# Fitting a Minibinder to a Subtilisin Inhibitor Domain

The surface covered by this binder is a largely nonpolar face of strands and neighboring loops on a subtilisin inhibitor domain-containing protein from Micromonosporaceae. The binder has 67 residues and met this face with its helix and first two strands.

Target sequence: MRARRVLGALALAGALSLAGAQGAAAGADGVTEFEIYTVNGVKTLTCAPDGGTHPHAKAACAEIDAARGNIAAVPRLPGYGCLDEWDPVLIGVTGTWRGQEVLFSSFESNKGCAAIRHGHIFWY

Starting binder: MELLRMDKKKDGKVVNRLDIYQDGEFVVLELSVFDEKTGKLLSKSTHTGPTISPVDLVRALKEFVKD

At the outset, the binder's Leu4, Met6, Leu57 and Leu61 gathered around target Leu90. Its Val58, Leu61 and Lys62 lay against target Tyr37, and Lys62 also formed a salt bridge with target Glu35.

Every complex here was modeled and every outcome computed, not measured. Each mutant was built from the best design so far, the incumbent, and replaced it only if predicted to bind better. All swaps are in the binder.

## Mutant 1: Leu57 to Glu, Leu61 to Tyr

All told, this mutant was predicted to bind far more weakly. Both helix leucines had touched target Leu90, with Leu57 also reaching target Ser105 and Phe107. The mutant had no reliable docking arrangement, so its contacts are unknown. Burying a charge or fitting a bulky ring could each have been costly.

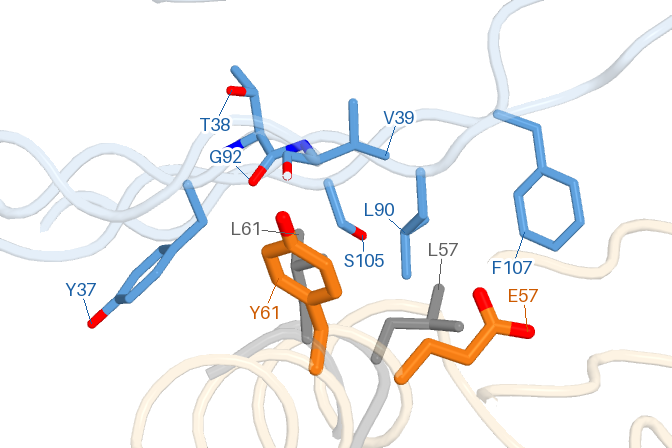
Leu57 to Glu and Leu61 to Tyr overlaid on the earlier pose near target Tyr37, Leu90 and Phe107, with old side chains gray, new ones orange and target residues blue. The close-ups each come from a single predicted structure, whose polar contacts are dashed; the text follows the consensus of the predictions, so the two can differ.

## Mutant 2: Ile20 to Val

For this mutant, predicted affinity stayed about level, and the incumbent remained. Valine, one carbon shorter, preserved the second strand's contact with target Phe107. Either branched, nonpolar side chain apparently sufficed.

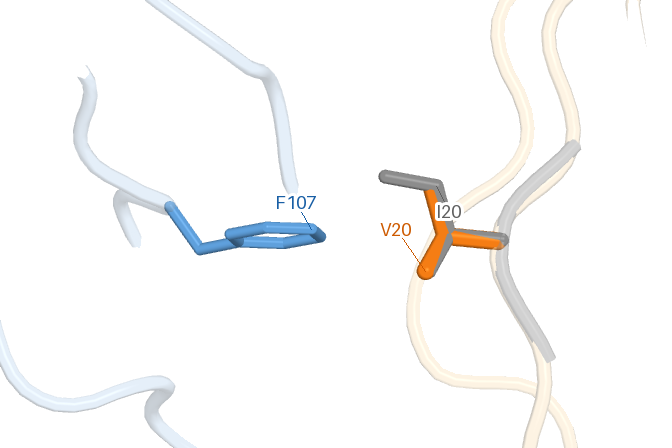
Ile20 to Val beside target Phe107.

## Mutant 3: Ile20 to Ser, Leu57 to Glu, Val58 to Phe

Compared with the incumbent, this mutant showed a large predicted loss of affinity. It could not be placed with confidence. Two nonpolar neighbors of target Phe107 became polar, while a ring replaced the small valine against target Tyr37, Thr94 and Leu103. Glu57 recurred from Mutant 1, but was never tested alone.

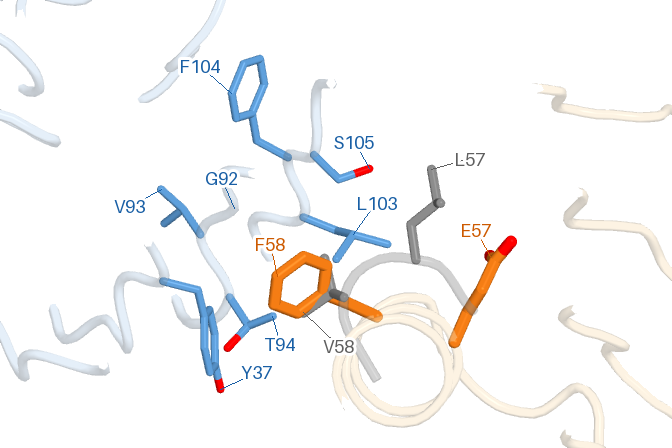
Val58 to Phe and Leu57 to Glu near target Tyr37, Thr94, Leu103 and Ser105.

## Mutant 4: Lys9 to Glu

The prediction here was that binding went down. Lys9, on the first strand, had no persistent contact with the target, yet reversing its charge left the docking uncertain. The contacts do not explain this result.

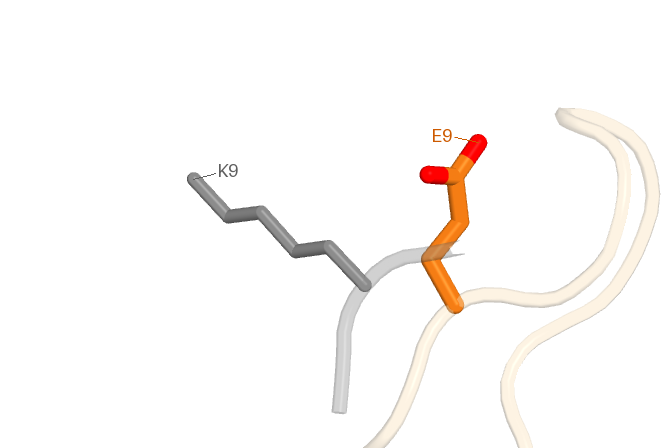
Lys9 to Glu, with no target residue close enough to be drawn.

## Mutant 5: Thr48 to Lys, Leu57 to His

Overall, this mutant was predicted to bind far more strongly, and it became the incumbent. Position 48, on the fourth strand, made no lasting target contact before or after. His57 retained leucine's packing against target Leu90 and Ser105, lost that against Phe107, and added a hydrogen bond to Ser105.

A ring that both packs and hydrogen-bonds plausibly suits a serine amid nonpolar neighbors, although neither swap was isolated. The gain came despite binder Lys62 losing its salt bridge and binder Val55 drawing away from target Leu103.

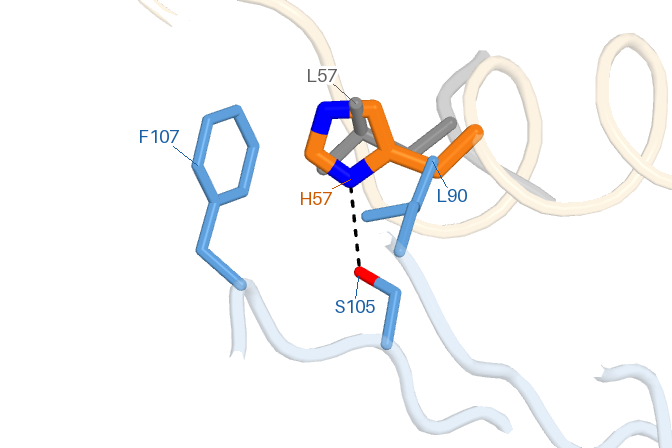
Leu57 to His beside target Leu90, Ser105 and Phe107.

## Mutant 6: Leu3 to Tyr, Pro54 to Met

Relative to the new incumbent, predicted affinity fell sharply. Leu3, on the first strand, had only grazed target Trp86, Pro88 and Phe107, while Pro54 rested on target Leu103. No dependable pose emerged. Losing proline's rigidity may have loosened the start of the helix, but the tyrosine could also be responsible.

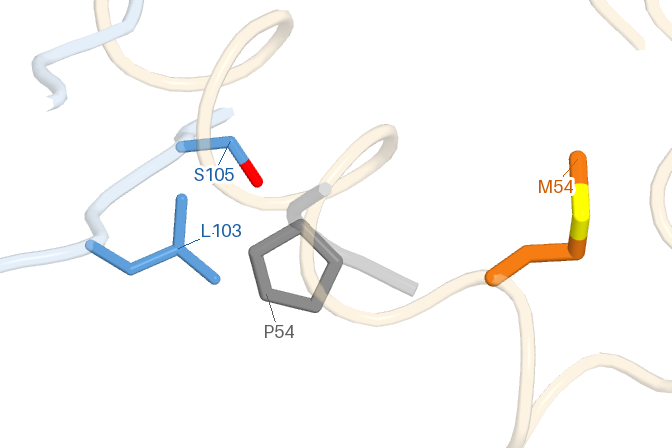
Pro54 to Met overlaid on the earlier pose near target Leu103 and Ser105.

## Mutant 7: Leu4 to Lys, Leu18 to Lys, Phe64 to Tyr

Against the incumbent, this mutant showed a steep loss of computed affinity. Its docking was unresolved. Leu4 had nestled against target Pro88, Val89, Leu90 and Phe107, whereas Leu18 merely brushed target Leu90 and Phe64 target Val39. Bringing charges toward this oily patch was a likely, though unproven, cause.

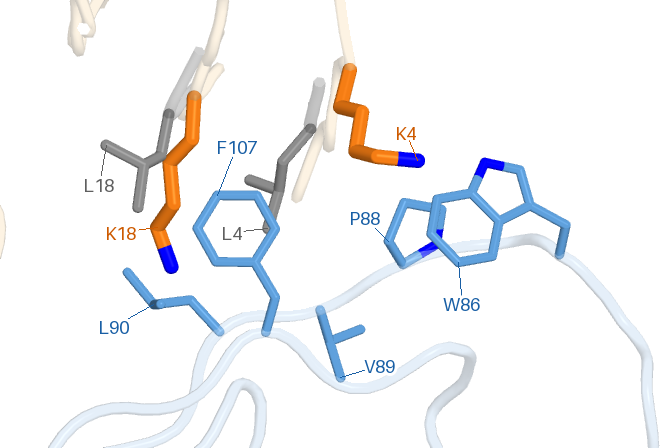
Leu4 to Lys and Leu18 to Lys overlaid on the earlier pose near target Pro88, Leu90 and Phe107.

## Mutant 8: Leu4 to Tyr, Leu61 to Glu

The modeled verdict was that binding dropped heavily. Both leucines had leaned on target Leu90, one from the strand and one from the helix, and no trustworthy complex was found without them. Tyrosine may have been too broad, or glutamate too costly to strip of water.

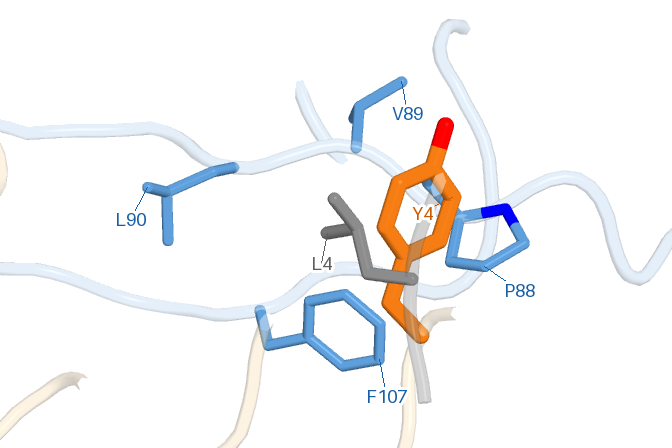
Leu4 to Tyr near target Pro88, Val89, Leu90 and Phe107.

## Mutant 9: Met6 to Leu, Leu61 to Met, Val65 to His

Taken together, these swaps were predicted to weaken binding greatly. Position 6 traded target Val89 and Leu90 for Val39. Position 61 kept target Tyr37 and Leu90 but exchanged Ile91 for Thr38. Where Val65 had touched target Gly41, histidine also reached Val39 and Val42 and hydrogen-bonded to the Thr38 backbone.

Elsewhere, binder Val55 regained target Leu103, but binder Leu4 lost target Leu90 and binder Lys8 lost its backbone hydrogen bond to target Val39. New contacts along the loop apparently could not offset poorer packing around target Leu90.

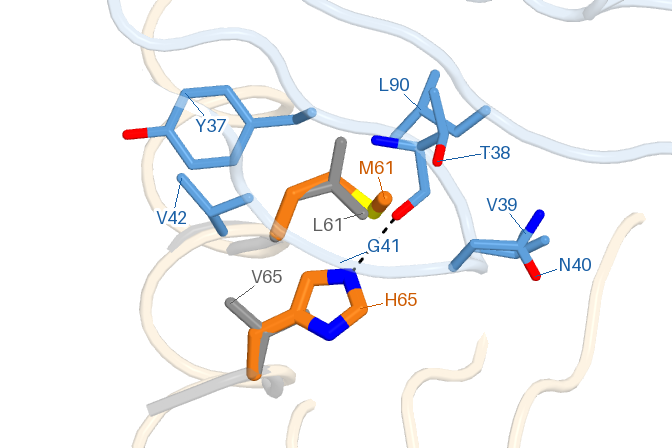
Val65 to His and Leu61 to Met near target Tyr37, Thr38, Val39 and Leu90.

## Mutant 10: Arg5 to Tyr

For this single swap, predicted affinity fell a long way. Arg5, on the first strand, had only skimmed target Pro88, and the mutant's position on the target was indeterminate. So light a contact does not account for the loss; arginine may have mattered to the binder's own structure.

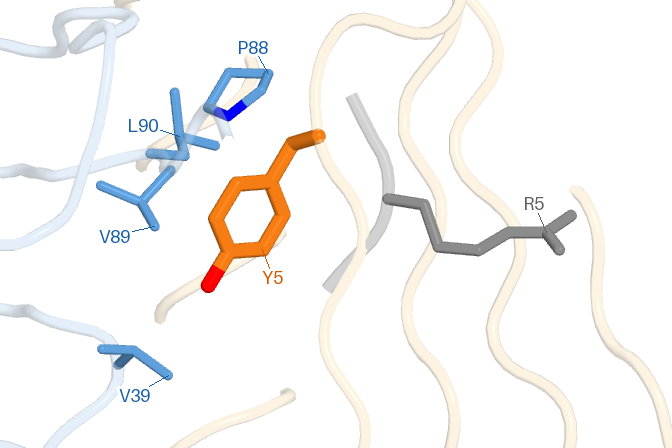
Arg5 to Tyr overlaid on the earlier pose near target Pro88 and Val89.

## Mutant 11: Leu3 to Tyr, Lys8 to Ser, Lys62 to Ile

Beside the incumbent, this mutant showed a large loss of expected affinity. No convincing placement was obtained. Leu3 had been peripheral, but Lys8 had hydrogen-bonded to the backbone of target Val39 and Lys62 had lain against target Tyr37. Shorter side chains might have missed these partners, while Tyr3, shared with Mutant 6, was also suspect.

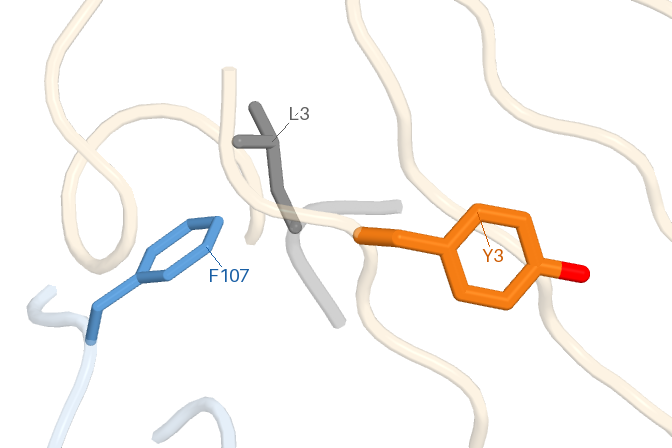
Leu3 to Tyr overlaid on the earlier pose near target Phe107.

## Mutant 12: Arg5 to Phe, Val65 to Met

The computed call was that binding went far down. Val65, near the helix end, had sat against target Gly41, and the mutant's docking was unclear. Methionine may have crowded that loop, but an aromatic ring at position 5 had already fared badly alone.

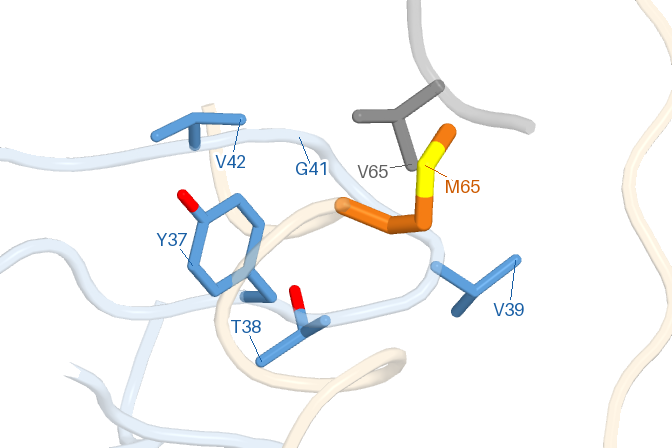
Val65 to Met overlaid on the earlier pose near target Val39, Gly41 and Val42.

## Mutant 13: Leu61 to Ile, Lys62 to Trp

All told, this pair was predicted to bind much more weakly. Both original residues had touched target Tyr37, and the mutant yielded no credible pose. Isoleucine branches closer to the backbone than leucine and suits helices less well, while tryptophan is much wider than lysine. Either could have disturbed the fit.

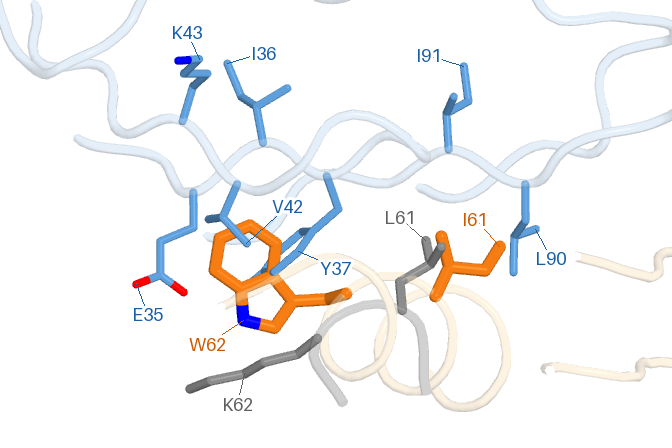
Leu61 to Ile and Lys62 to Trp overlaid on the earlier pose near target Glu35, Tyr37 and Leu90.

## Mutant 14: Met6 to Leu, Val58 to Ser

With these swaps, modeled affinity fell markedly. Met6 had contacted target Val89 and Leu90, and Val58 target Tyr37 and Thr94. The new contacts could not be established. Serine offers little nonpolar surface, and Leu6 may have missed target Leu90, as it had in Mutant 9.

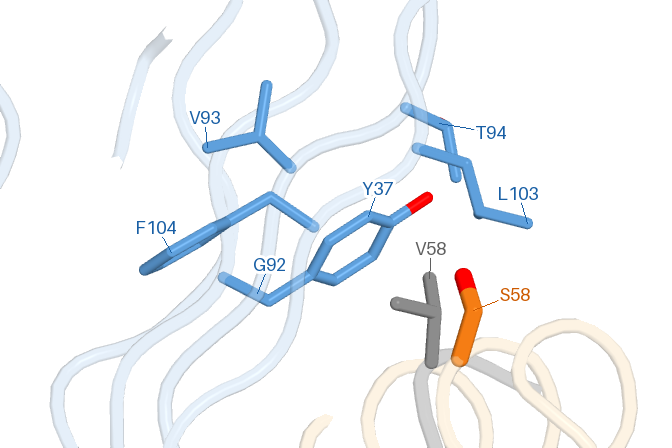
Val58 to Ser overlaid on the earlier pose near target Tyr37, Thr94 and Leu103.

## Mutant 15: Val55 to Met, Leu61 to Tyr

Compared with the incumbent, this mutant showed a severe predicted loss of affinity. Its binding mode was uncertain. Val55 had scarcely reached target Leu103, whereas Leu61 fitted against target Tyr37, Leu90 and Ile91. Tyr61 may have overfilled that space, here and in Mutant 1, though it was never isolated.

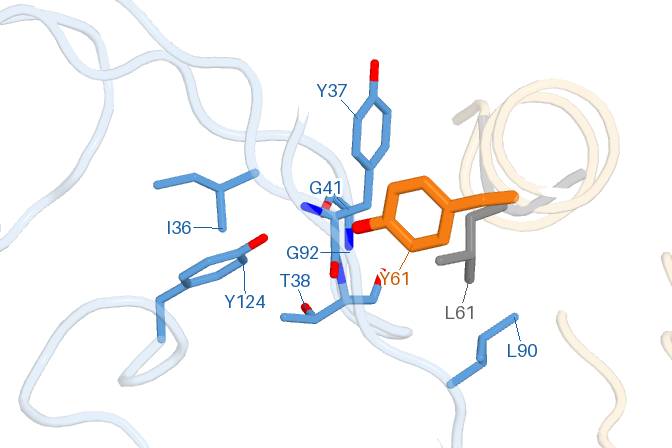
Leu61 to Tyr overlaid on the earlier pose near target Tyr37, Leu90 and Gly92.

## Mutant 16: Leu4 to Met

The prediction here was that binding went up, making this mutant the incumbent. Methionine touched the same target residues as leucine: Pro88, Val89, Leu90 and Phe107. Elsewhere, binder Val55 gained target Leu103, target Tyr37 exchanged contact with binder Val58 for Val65, and binder Lys8 lost its hydrogen bond. The flexible side chain may have let the binder settle differently, but the contacts give no clear cause.

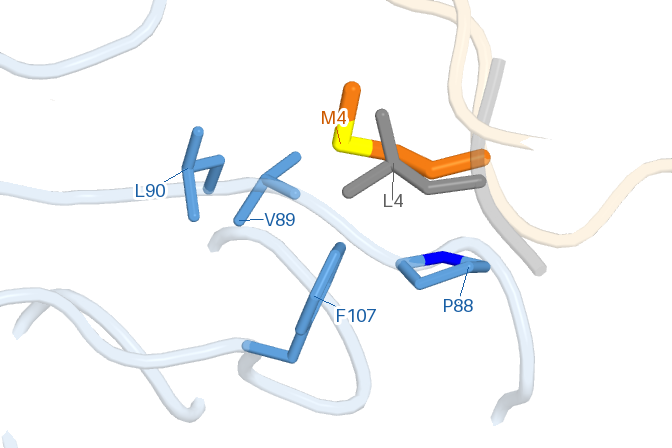
Leu4 to Met against target Pro88, Val89, Leu90 and Phe107.

## Mutant 17: Met4 to Leu, Val58 to Ile

Overall, this mutant was predicted to bind far more weakly. Position 4 kept its partners. Ile58 held target Thr94, lost Leu103 and picked up Tyr37, Gly92 and Val93, while binder Met6 lost target Leu90 and binder Phe64 lost target Val39. The reversion alone would simply have restored Mutant 5, so the size of the drop suggests that the larger isoleucine disturbed neighboring packing.

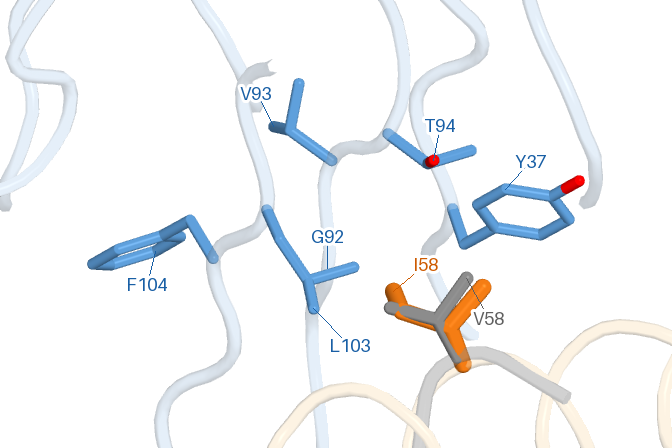
Val58 to Ile near target Tyr37, Gly92, Thr94 and Leu103.

## Mutant 18: Met4 to Leu, Lys10 to Ile, Ile52 to Asn

For this mutant, predicted affinity rose, and it became the incumbent. Leu4 again kept methionine's partners. Neither position 10, on the first strand, nor position 52, in a loop, contacted the target consistently before or after. Since the reversion alone would have undone a gain, one or both of the other swaps presumably helped, in a way the contacts do not reveal.

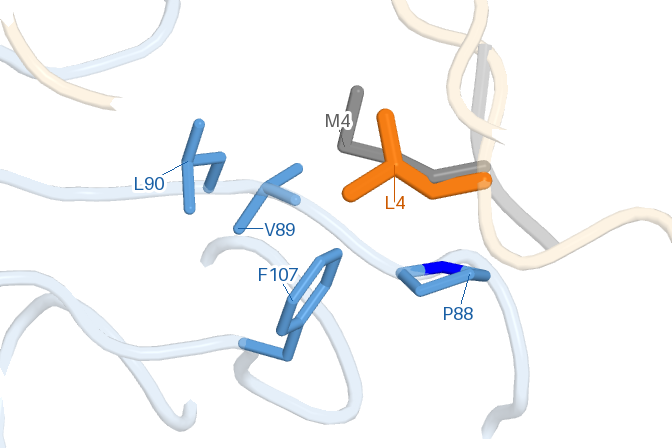
Met4 to Leu against target Pro88, Val89, Leu90 and Phe107.

## The Resulting Design

Mutant 18 was the best overall, with a confidently modeled interface and far stronger predicted binding than the start. It carried Lys10 to Ile, Thr48 to Lys, Ile52 to Asn and Leu57 to His. Of these new residues, only His57 touched the target, packing against Leu90, Ser105 and Phe107 and hydrogen-bonding to Ser105.

Final binder: MELLRMDKKIDGKVVNRLDIYQDGEFVVLELSVFDEKTGKLLSKSTHKGPTNSPVDHVRALKEFVKD

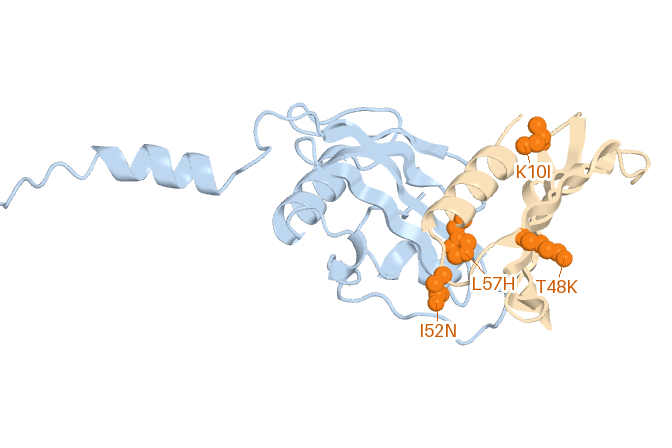
The final complex, with the target pale blue, the binder pale orange and side chains that differ from the start as orange spheres.

## What the Target Wants

The predictions favor close nonpolar packing around target Leu90, supplied by leucine or methionine at binder position 4, methionine at 6 and leucine at 61. Isoleucine or valine at 20 serves target Phe107, and histidine at 57 offers both packing and a partner for target Ser105.

Along the binder's helix, they favor keeping Pro54, Val55 and Val58 against target Leu103, with Lys62 and Val65 against target Tyr37. Neither the salt bridge to target Glu35 nor the hydrogen bond to target Val39 appeared essential.

They disfavor charges near target Leu90, aromatic rings at binder positions 4 and 61, and changes in size at 58, although this evidence came from combined swaps. Tyrosine at 5 and glutamate at 9 each lowered predicted binding alone, so even residues with little or no target contact should be changed with care.